User: A loop phenylalanine stands out at this site on an Onchocerca Viral_Rep domain-containing protein. What suits a minibinder here?

Target: MTTSGNNTSSRAKRWVLTVFDVDNFNSNLIQTIGNGIAYAIIGKETCPTTGRQHLQCFLKFNSPVRFSTLQAKIPRGTHIESAKGTNFQNFKYCSKEAIQEEIGTRPIEPKKRKSEIQ

Starting binder: MTDEERDIVIRLLANAQRYLERGGNPARNRRVAAGLLDIAIRFLRTGEPPPPALLREPTPAEMDDAQ

Co-folded model of the target and the binder:
Amino acid sequence: MTTSGNNTSSRAKRWVLTVFDVDNFNSNLIQTIGNGIAYAIIGKETCPTTGRQHLQCFLKFNSPVRFSTLQAKIPRGTHIESAKGTNFQNFKYCSKEAIQEEIGTRPIEPKKRKSEIQ
Amino acid sequence: MTDEERDIVIRLLANAQRYLERGGNPARNRRVAAGLLDIAIRFLRTGEPPPPALLREPTPAEMDDAQ
């Protein structure tokens, strides 16, 4: 819990990726990374000025995966970070435009408490 | 544009410049830099916050990546 920001030695169940090499990243690749996927979403976003695409991906594994294991399997130049926020928040961030692929059960919005509104 | 929003754009632009200046794999670094610029454009046009990982300064190891 105290090792946030240590990418090379971290293990986590939940990861967020920004993928610029869009043609070499898909659900088949994701399923080769670990012991199983509890949830994954690959969003595809397009720059309207250039037409260039990138992927925003949220991954939740059944068991923790090392940063180095993940890095070895995905395209070079991908930005990798352990996920912050709720599963629903990460789903929302990755589903802003097209959803290229989705695996597993989509997270549901957590109940909002009245005291948090004020 | 708030000071915070201006800082976000500046960080994305600076990181794109860092990738463009680095040797190693120039084609891949150009791809990453172009992507960072695209995300800055999206932020400016829509207000969508960029992924936080893109705002951190890349390390030399991240930019020197050998193929």
């Amino acid at each position: 819990m105290t090792t946030s920001g240590n990418n090379t030695s971290s293990r986590a169940k939940r990861w967020v990726l920004t993928v610029f090499d869009v043609d070499n990243f898909n659900s088949n690749l994701i399923q080769t990374i670990g012991n199983g996927i509890a949830y994954a979403i690959i969003g595809k976003e397009t720059c309207p000025t250039t037409g260039r695409q990138h992927l925003q991906c949220f991954l939740k594994f059944n068991s923790p995966v090392r940063f180095s294991t993940l890095q070895a399997k995905i395209p070079r130049g991908t930005h990798i970070e352990s996920a912050k926020g709720t599963n629903f928040q990460n789903f929302k961030y990755c589903s802003k435009e097209a959803i290229q692929e989705e695996i597993g059960t989509r997270p549901i919005e957590p109940k909002k408490r009245k005291s948090e509104i004020q | 544009m708030t000071d915070e929003e201006r800082d976000i754009v500046i960080r994305l632009l600076a990181n794109a410049q860092r990738y463009l200046e680095r040797g190693g794999n120039p084609a891949r670094n150009r791809r990453v830099a172009a992507g960072l610029l695209d995300i800055a454009i999206r932020f400016l046009r829509t207000g969508e916050p960029p992924p936080p990982a893109l705002l951190r300064e890349p390390t030399p190891a991240e930019m020197d990546d050998a193929q």

Expert: That is target Phe20, which meets the binder's second helix, while the binder loop that follows runs past target Tyr93. All structures and binding changes here come from computation, not measurement.

User: I'm tempted to skip the binder mutant with arginine 31 to tyrosine and valine 32 to asparagine. Would I miss a better binder?

Expert: No, predicted binding falls sharply. Both original helix residues rest against target Phe20, and Arg31 pairs with target Asp21. The mutant has no reliable placement, perhaps because it gives up both a charge and a nonpolar surface.

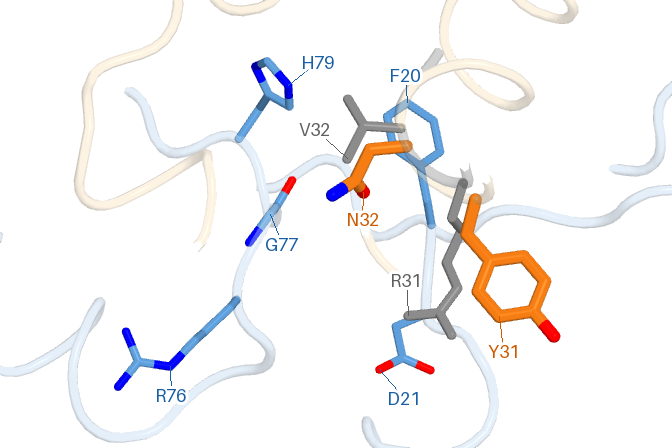
Arginine 31 to tyrosine and valine 32 to asparagine, old side chains gray and new orange, with target Phe20 and Asp21 in blue. Throughout, dashed lines are the polar contacts of just the one model drawn; some don't hold up in repeat predictions, and the text doesn't count them.

User: Would arginine 28 to asparagine, arginine 45 to lysine and proline 51 to lysine raise or lower binding?

Expert: Neither, by prediction. Asn28 still meets target Arg76. Lys45 loses a hydrogen bond to target Thr49, while Lys51 in the loop newly reaches target Val16 and Glu81, so the effects may cancel. The starting design stays.

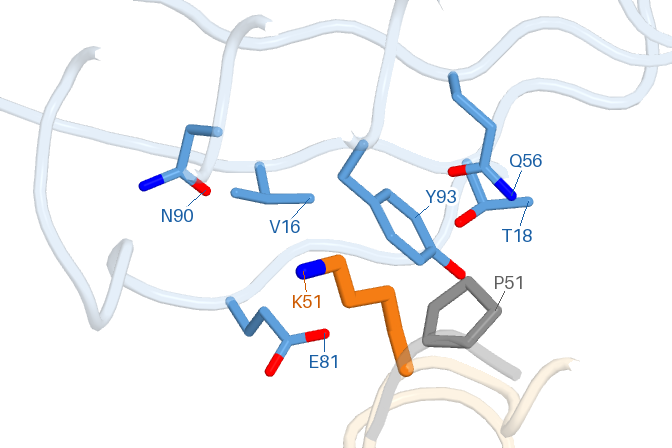
Proline 51 to lysine, with target Val16, Glu81 and Tyr93.

User: How does arginine 28 to tyrosine look?

Expert: Poor; modelled binding deteriorates. Either helix side chain lies against target Arg76, so the contacts don't explain the decline.

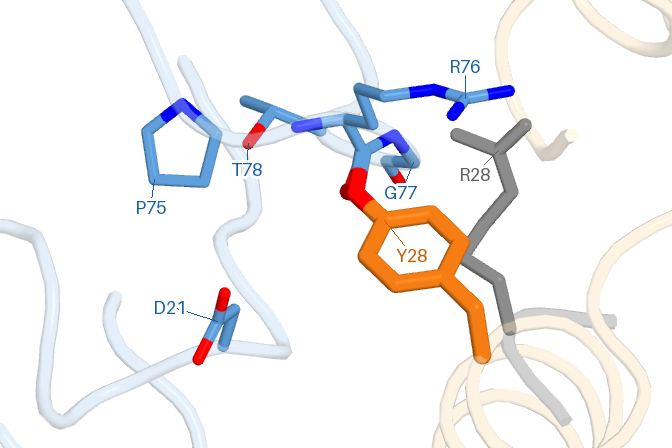
Arginine 28 to tyrosine, near target Arg76 and Gly77.

User: Is binding lower or higher after aspartate 38 to glutamate and isoleucine 39 to methionine?

Expert: Much lower, as computed. In the helix, Asp38 forms a salt bridge with target Arg52 and a hydrogen bond with target Thr50, while Ile39 fits against target Phe20 and His54. The mutant cannot be placed confidently. Its charge is unchanged, which suggests that length or shape matters.

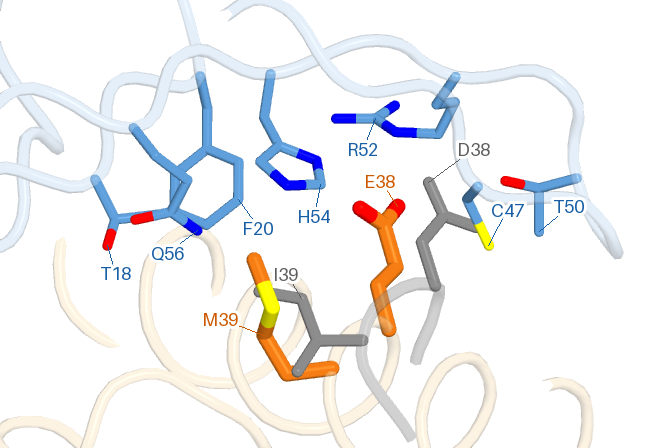
Aspartate 38 to glutamate and isoleucine 39 to methionine, with target Phe20, Arg52 and His54.

User: Would isoleucine 39 to alanine with arginine 56 to histidine bind less well than the best design so far?

Expert: Yes, far less well in the prediction, with no dependable arrangement. Loop residue Arg56 only grazes target Asn7 and Glu81, so losing Ile39's bulk against target Phe20 and His54 is the likelier cause, though unproven.

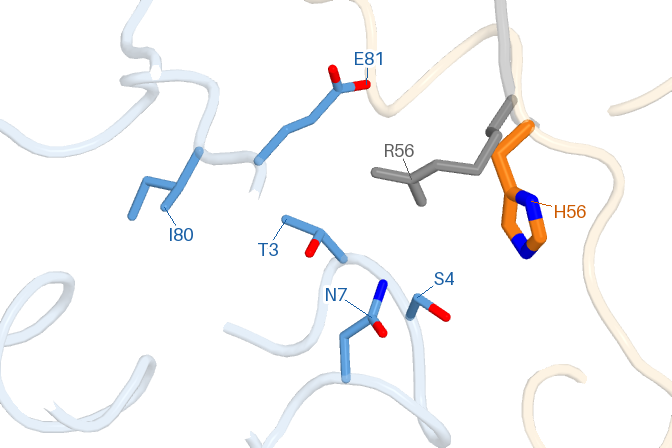
Arginine 56 to histidine, near target Asn7 and Glu81.

User: Would glutamate 48 to leucine, leucine 54 to arginine and aspartate 65 to glutamate be worth keeping?

Expert: No, expected binding drops steeply. These loop positions originally supply salt bridges to target Lys96 and Arg76, plus Leu54's packing against target Thr18 and His79. A charge may suit that patch poorly, but the mutant's placement is too uncertain to tell.

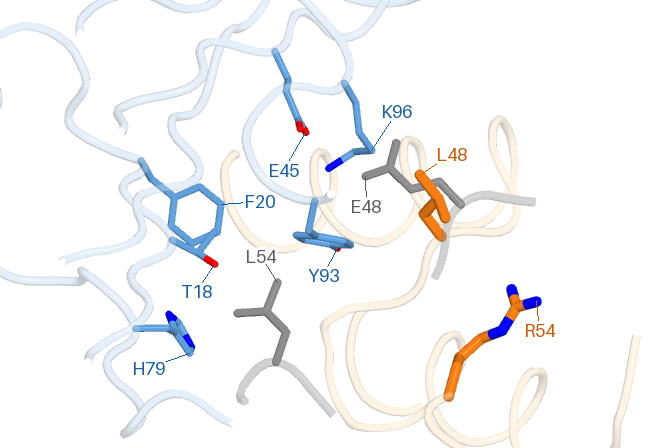
Leucine 54 to arginine and glutamate 48 to leucine, overlaid on the earlier pose, with target Thr18, His79 and Lys96.

User: I'm tempted to skip tyrosine at one helix position, arginine 42 to tyrosine. Would I miss a better binder?

Expert: Yes, keep it; it is predicted to bind better. Arg42 forms salt bridges with target Glu45 and Glu97. Tyr42 lies against both and target Lys96, hydrogen bonding to Glu97. Its ring plausibly suits the carbon stretches of those charged side chains. This becomes the best design so far, although binder Glu48 loses its salt bridge.

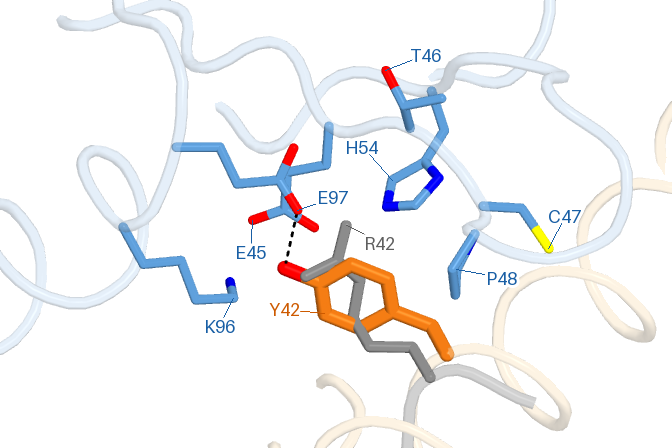
Arginine 42 to tyrosine, with target Glu45, Lys96 and Glu97.

User: Against that design, would glutamate 48 to asparagine and proline 51 to arginine raise or lower binding?

Expert: Raise it, the prediction says, and both carry forward. Asn48 stays against target Lys96. Arg51 keeps proline's contact with target Tyr93, adds a backbone hydrogen bond to it, reaches target Val16 and hydrogen bonds to target Asn90. That reach may help, though the edits come together.

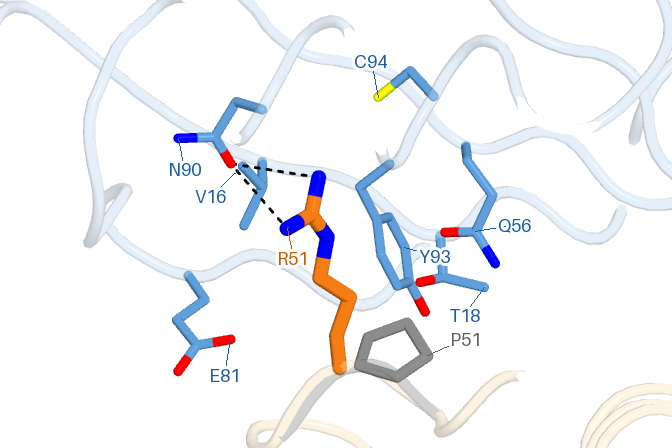
Proline 51 to arginine, with target Val16, Asn90 and Tyr93.

User: How do alanine 34 to isoleucine, aspartate 38 to phenylalanine and proline 50 to phenylalanine look?

Expert: Very poor; computed binding plunges, leaving no trustworthy pose. Ala34 and Pro50 hardly meet the target, so I suspect Phe38, which cannot replace aspartate's polar bonds to target Thr50 and Arg52. Added bulk at the other two could also interfere.

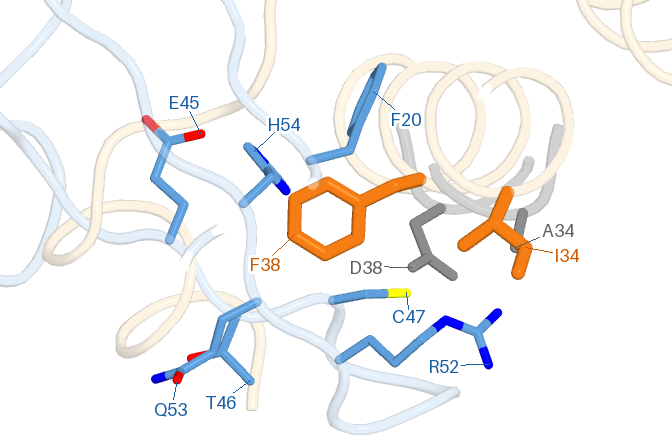
Aspartate 38 to phenylalanine and alanine 34 to isoleucine, overlaid on the earlier pose, with target Cys47 and Arg52.

User: Is binding lower or higher after proline 52 to valine?

Expert: Essentially the same, as modelled, so it isn't adopted. This loop proline leans on target Glu81 while valine only brushes it, suggesting that the contact contributes little.

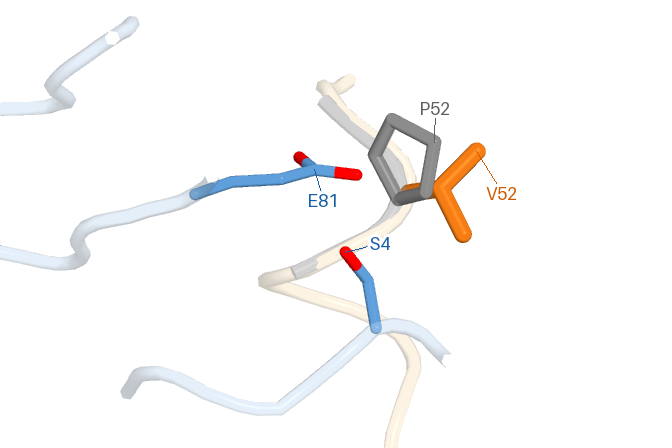
Proline 52 to valine, with target Ser4 and Glu81.

User: Would aspartate 38 to asparagine with arginine 51 to lysine bind less well?

Expert: Yes, much less well by prediction, and its placement is unresolved. Neutral asparagine cannot form the salt bridge with target Arg52, and lysine may miss arginine's bond to target Asn90. Either could contribute.

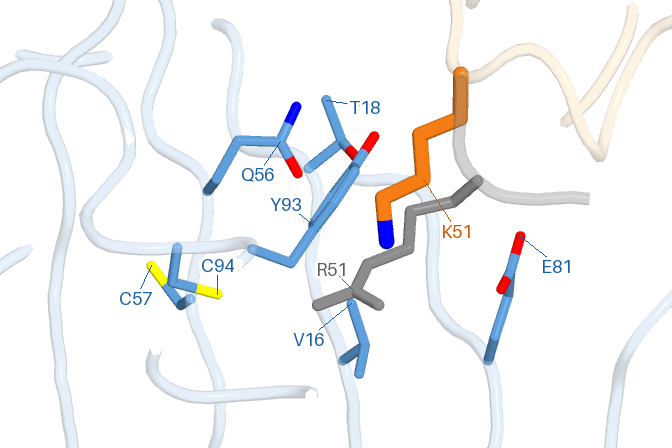
Arginine 51 to lysine, with target Val16 and Tyr93.

User: Would arginine 28 to tyrosine, arginine 31 to serine and asparagine 48 to serine be worth keeping?

Expert: No, predicted binding declines. Tyr28 hydrogen bonds to the backbone of target Gly77, and Ser48 to target Lys96, but Ser31 loses hold of target Phe20 and Asp21. Binder Val32 also leaves that phenylalanine. The new bonds apparently don't compensate.

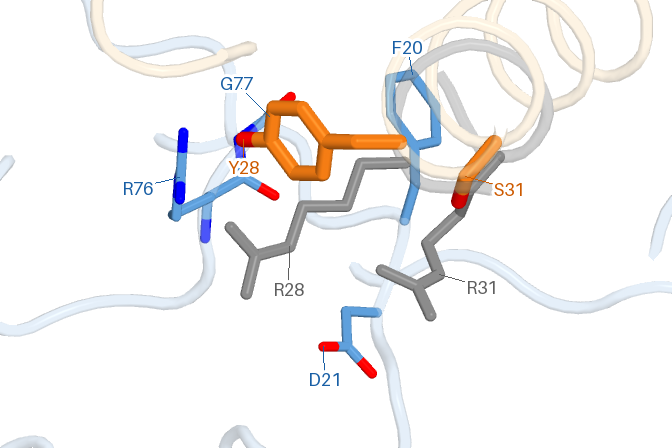
Arginine 28 to tyrosine and arginine 31 to serine, with target Phe20, Asp21 and Gly77.

User: I'm tempted to skip tyrosine 19 to phenylalanine, leucine 54 to glycine and aspartate 65 to proline. Would I miss a better binder?

Expert: No, it is expected to bind worse. The binder sits differently, with Phe19 in its first helix meeting target Arg76 and Gly77. Position 54 lets go of target Thr18 and His79, and position 65 of target Gln71, Arg76 and Gly77, possibly unmooring the loops.

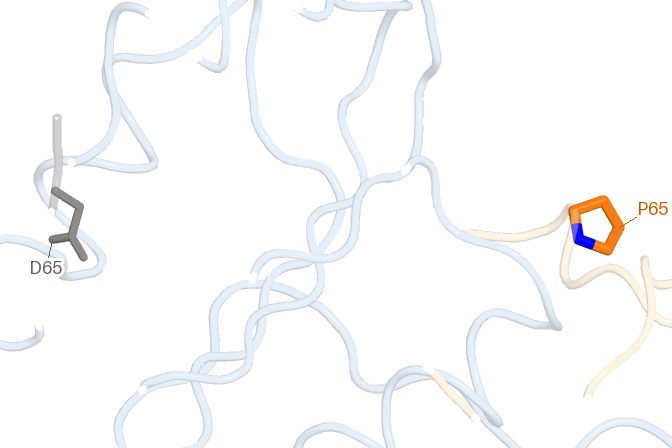
Aspartate 65 to proline, with the old binder overlaid on the new pose.

User: Would aspartate 38 to serine raise or lower binding?

Expert: Lower it greatly, as computed. Serine still touches target Arg52 but loses the salt bridge, along with the contacts to target Cys47 and Thr50. The binder shifts, and its Arg31 parts from target Phe20 and Asp21. This lone edit suggests that Asp38 anchors the helix.

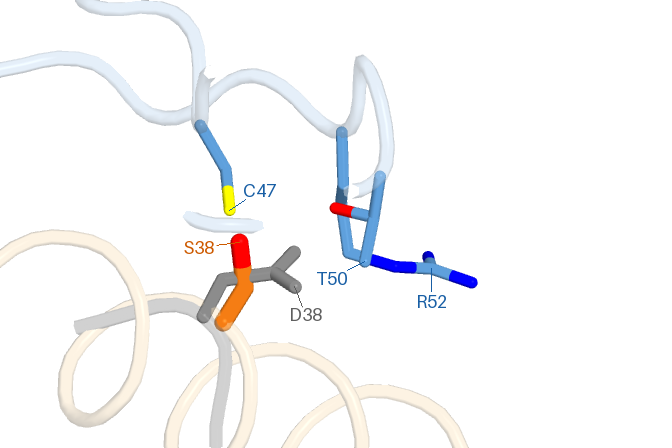
Aspartate 38 to serine, with target Cys47, Thr50 and Arg52.

User: How do glutamine 17 to alanine, alanine 34 to leucine and proline 52 to alanine look?

Expert: Promising: modelled binding improves, and all three carry forward. Leu34 rests against target Arg52, which alanine scarcely reaches. Position 17 in the first helix has no lasting target contact either way, and Ala52 only skims target Glu81. Binder Asn48 also gains a hydrogen bond to target Lys96. Leucine's extra packing is a plausible cause, but isn't isolated.

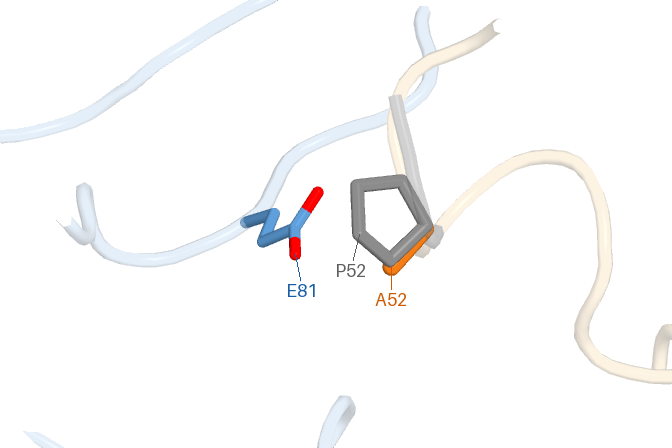
Proline 52 to alanine, beside target Glu81.

User: Is binding lower or higher after leucine 36 to isoleucine, asparagine 48 to leucine and arginine 51 to asparagine?

Expert: Far lower, by prediction. Helix position 36 still meets target Phe20, but Leu48 loses the hydrogen bond to target Lys96, and Asn51 falls short of target Val16 and Asn90. Binder Ala53 also loses its backbone bond to target Glu81, so the loop appears less firmly held.

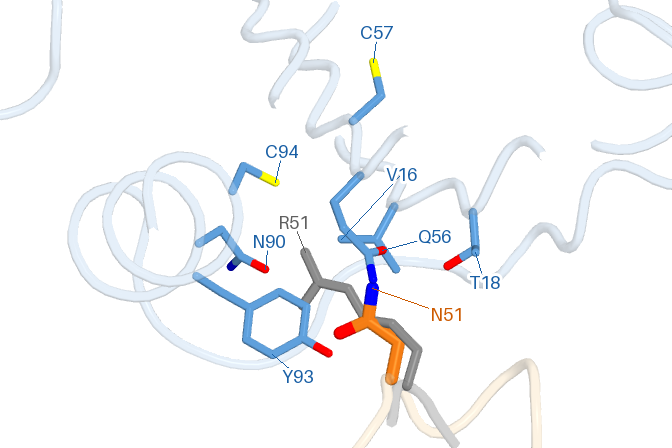
Arginine 51 to asparagine, with target Val16, Asn90 and Tyr93.

User: Would arginine 51 to valine bind less well than the best design so far?

Expert: Yes, its computed binding is weaker. Valine keeps the packing and backbone bond with target Tyr93 but misses target Val16 and Asn90, and binder Asn48 loses its hydrogen bond. This supports a role for arginine's length and polar tip.

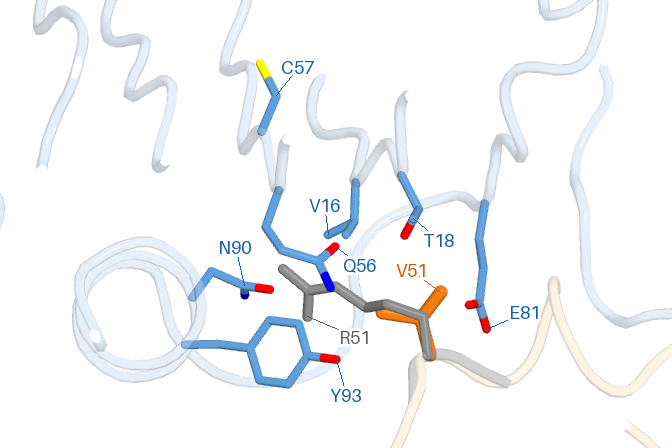
Arginine 51 to valine, with target Val16, Asn90 and Tyr93.

User: Would tyrosine 42 to glycine and leucine 54 to phenylalanine be worth keeping?

Expert: No, expected binding declines. Gly42 gives up the ring's contacts with target Glu45, Thr46, Lys96 and Glu97. Phe54 adds target Phe20 to leucine's partners, and binder Arg51 trades its bond to target Asn90 for bonds to target Thr18 and Gln56. The missing tyrosine may outweigh these gains, though Phe54 could share the blame.

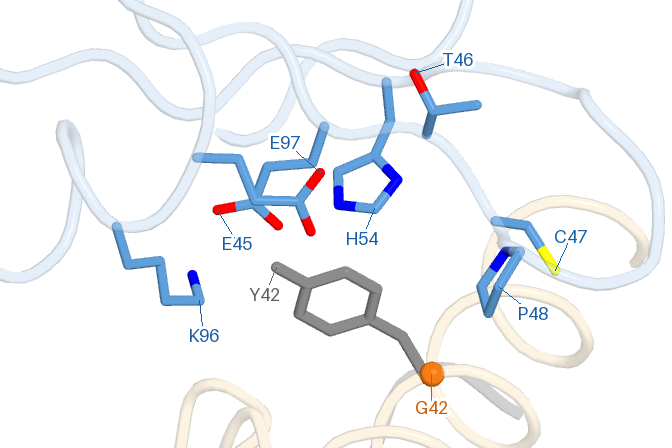
Tyrosine 42 to glycine, with target Glu45, Lys96 and Glu97.

User: Which design is best overall?

Expert: The one combining Ala17, Leu34, Tyr42, Asn48, Arg51 and Ala52, which is predicted to bind far better than the start, with a confidently modelled interface.

Final binder: MTDEERDIVIRLLANAARYLERGGNPARNRRVALGLLDIAIYFLRTGNPPRAALLREPTPAEMDDAQ

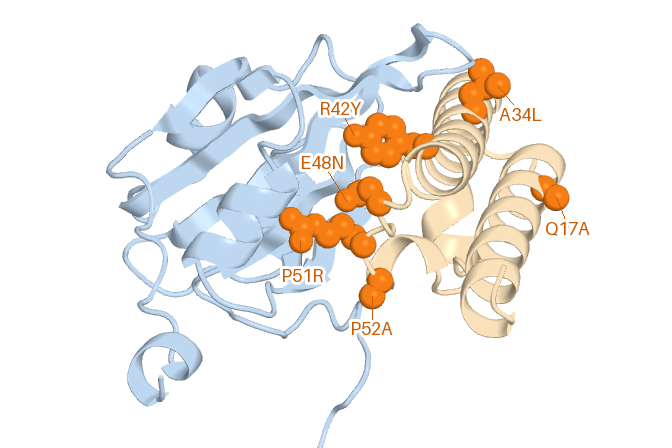
The final complex, target pale blue and binder pale orange, with side chains that differ from the start as orange spheres.

User: What does this target want from a binder?

Expert: The predictions favor a helix with aspartate at 38 for target Arg52 and Thr50, and tyrosine at 42 against target Glu45, Lys96 and Glu97. Around target Phe20 they favor nonpolar side chains at 32, 36 and 39, with Arg31 pairing with target Asp21, though that evidence comes from combined edits. In the loop, they favor a long arginine at 51 reaching target Val16 and Asn90. Leucines at 34 and 54 and a small polar residue at 48 are more tentative preferences, while position 52 appears tolerant. They argue against replacing binder Asp38, shrinking Ile39, shortening Arg51 or putting tyrosine at 28.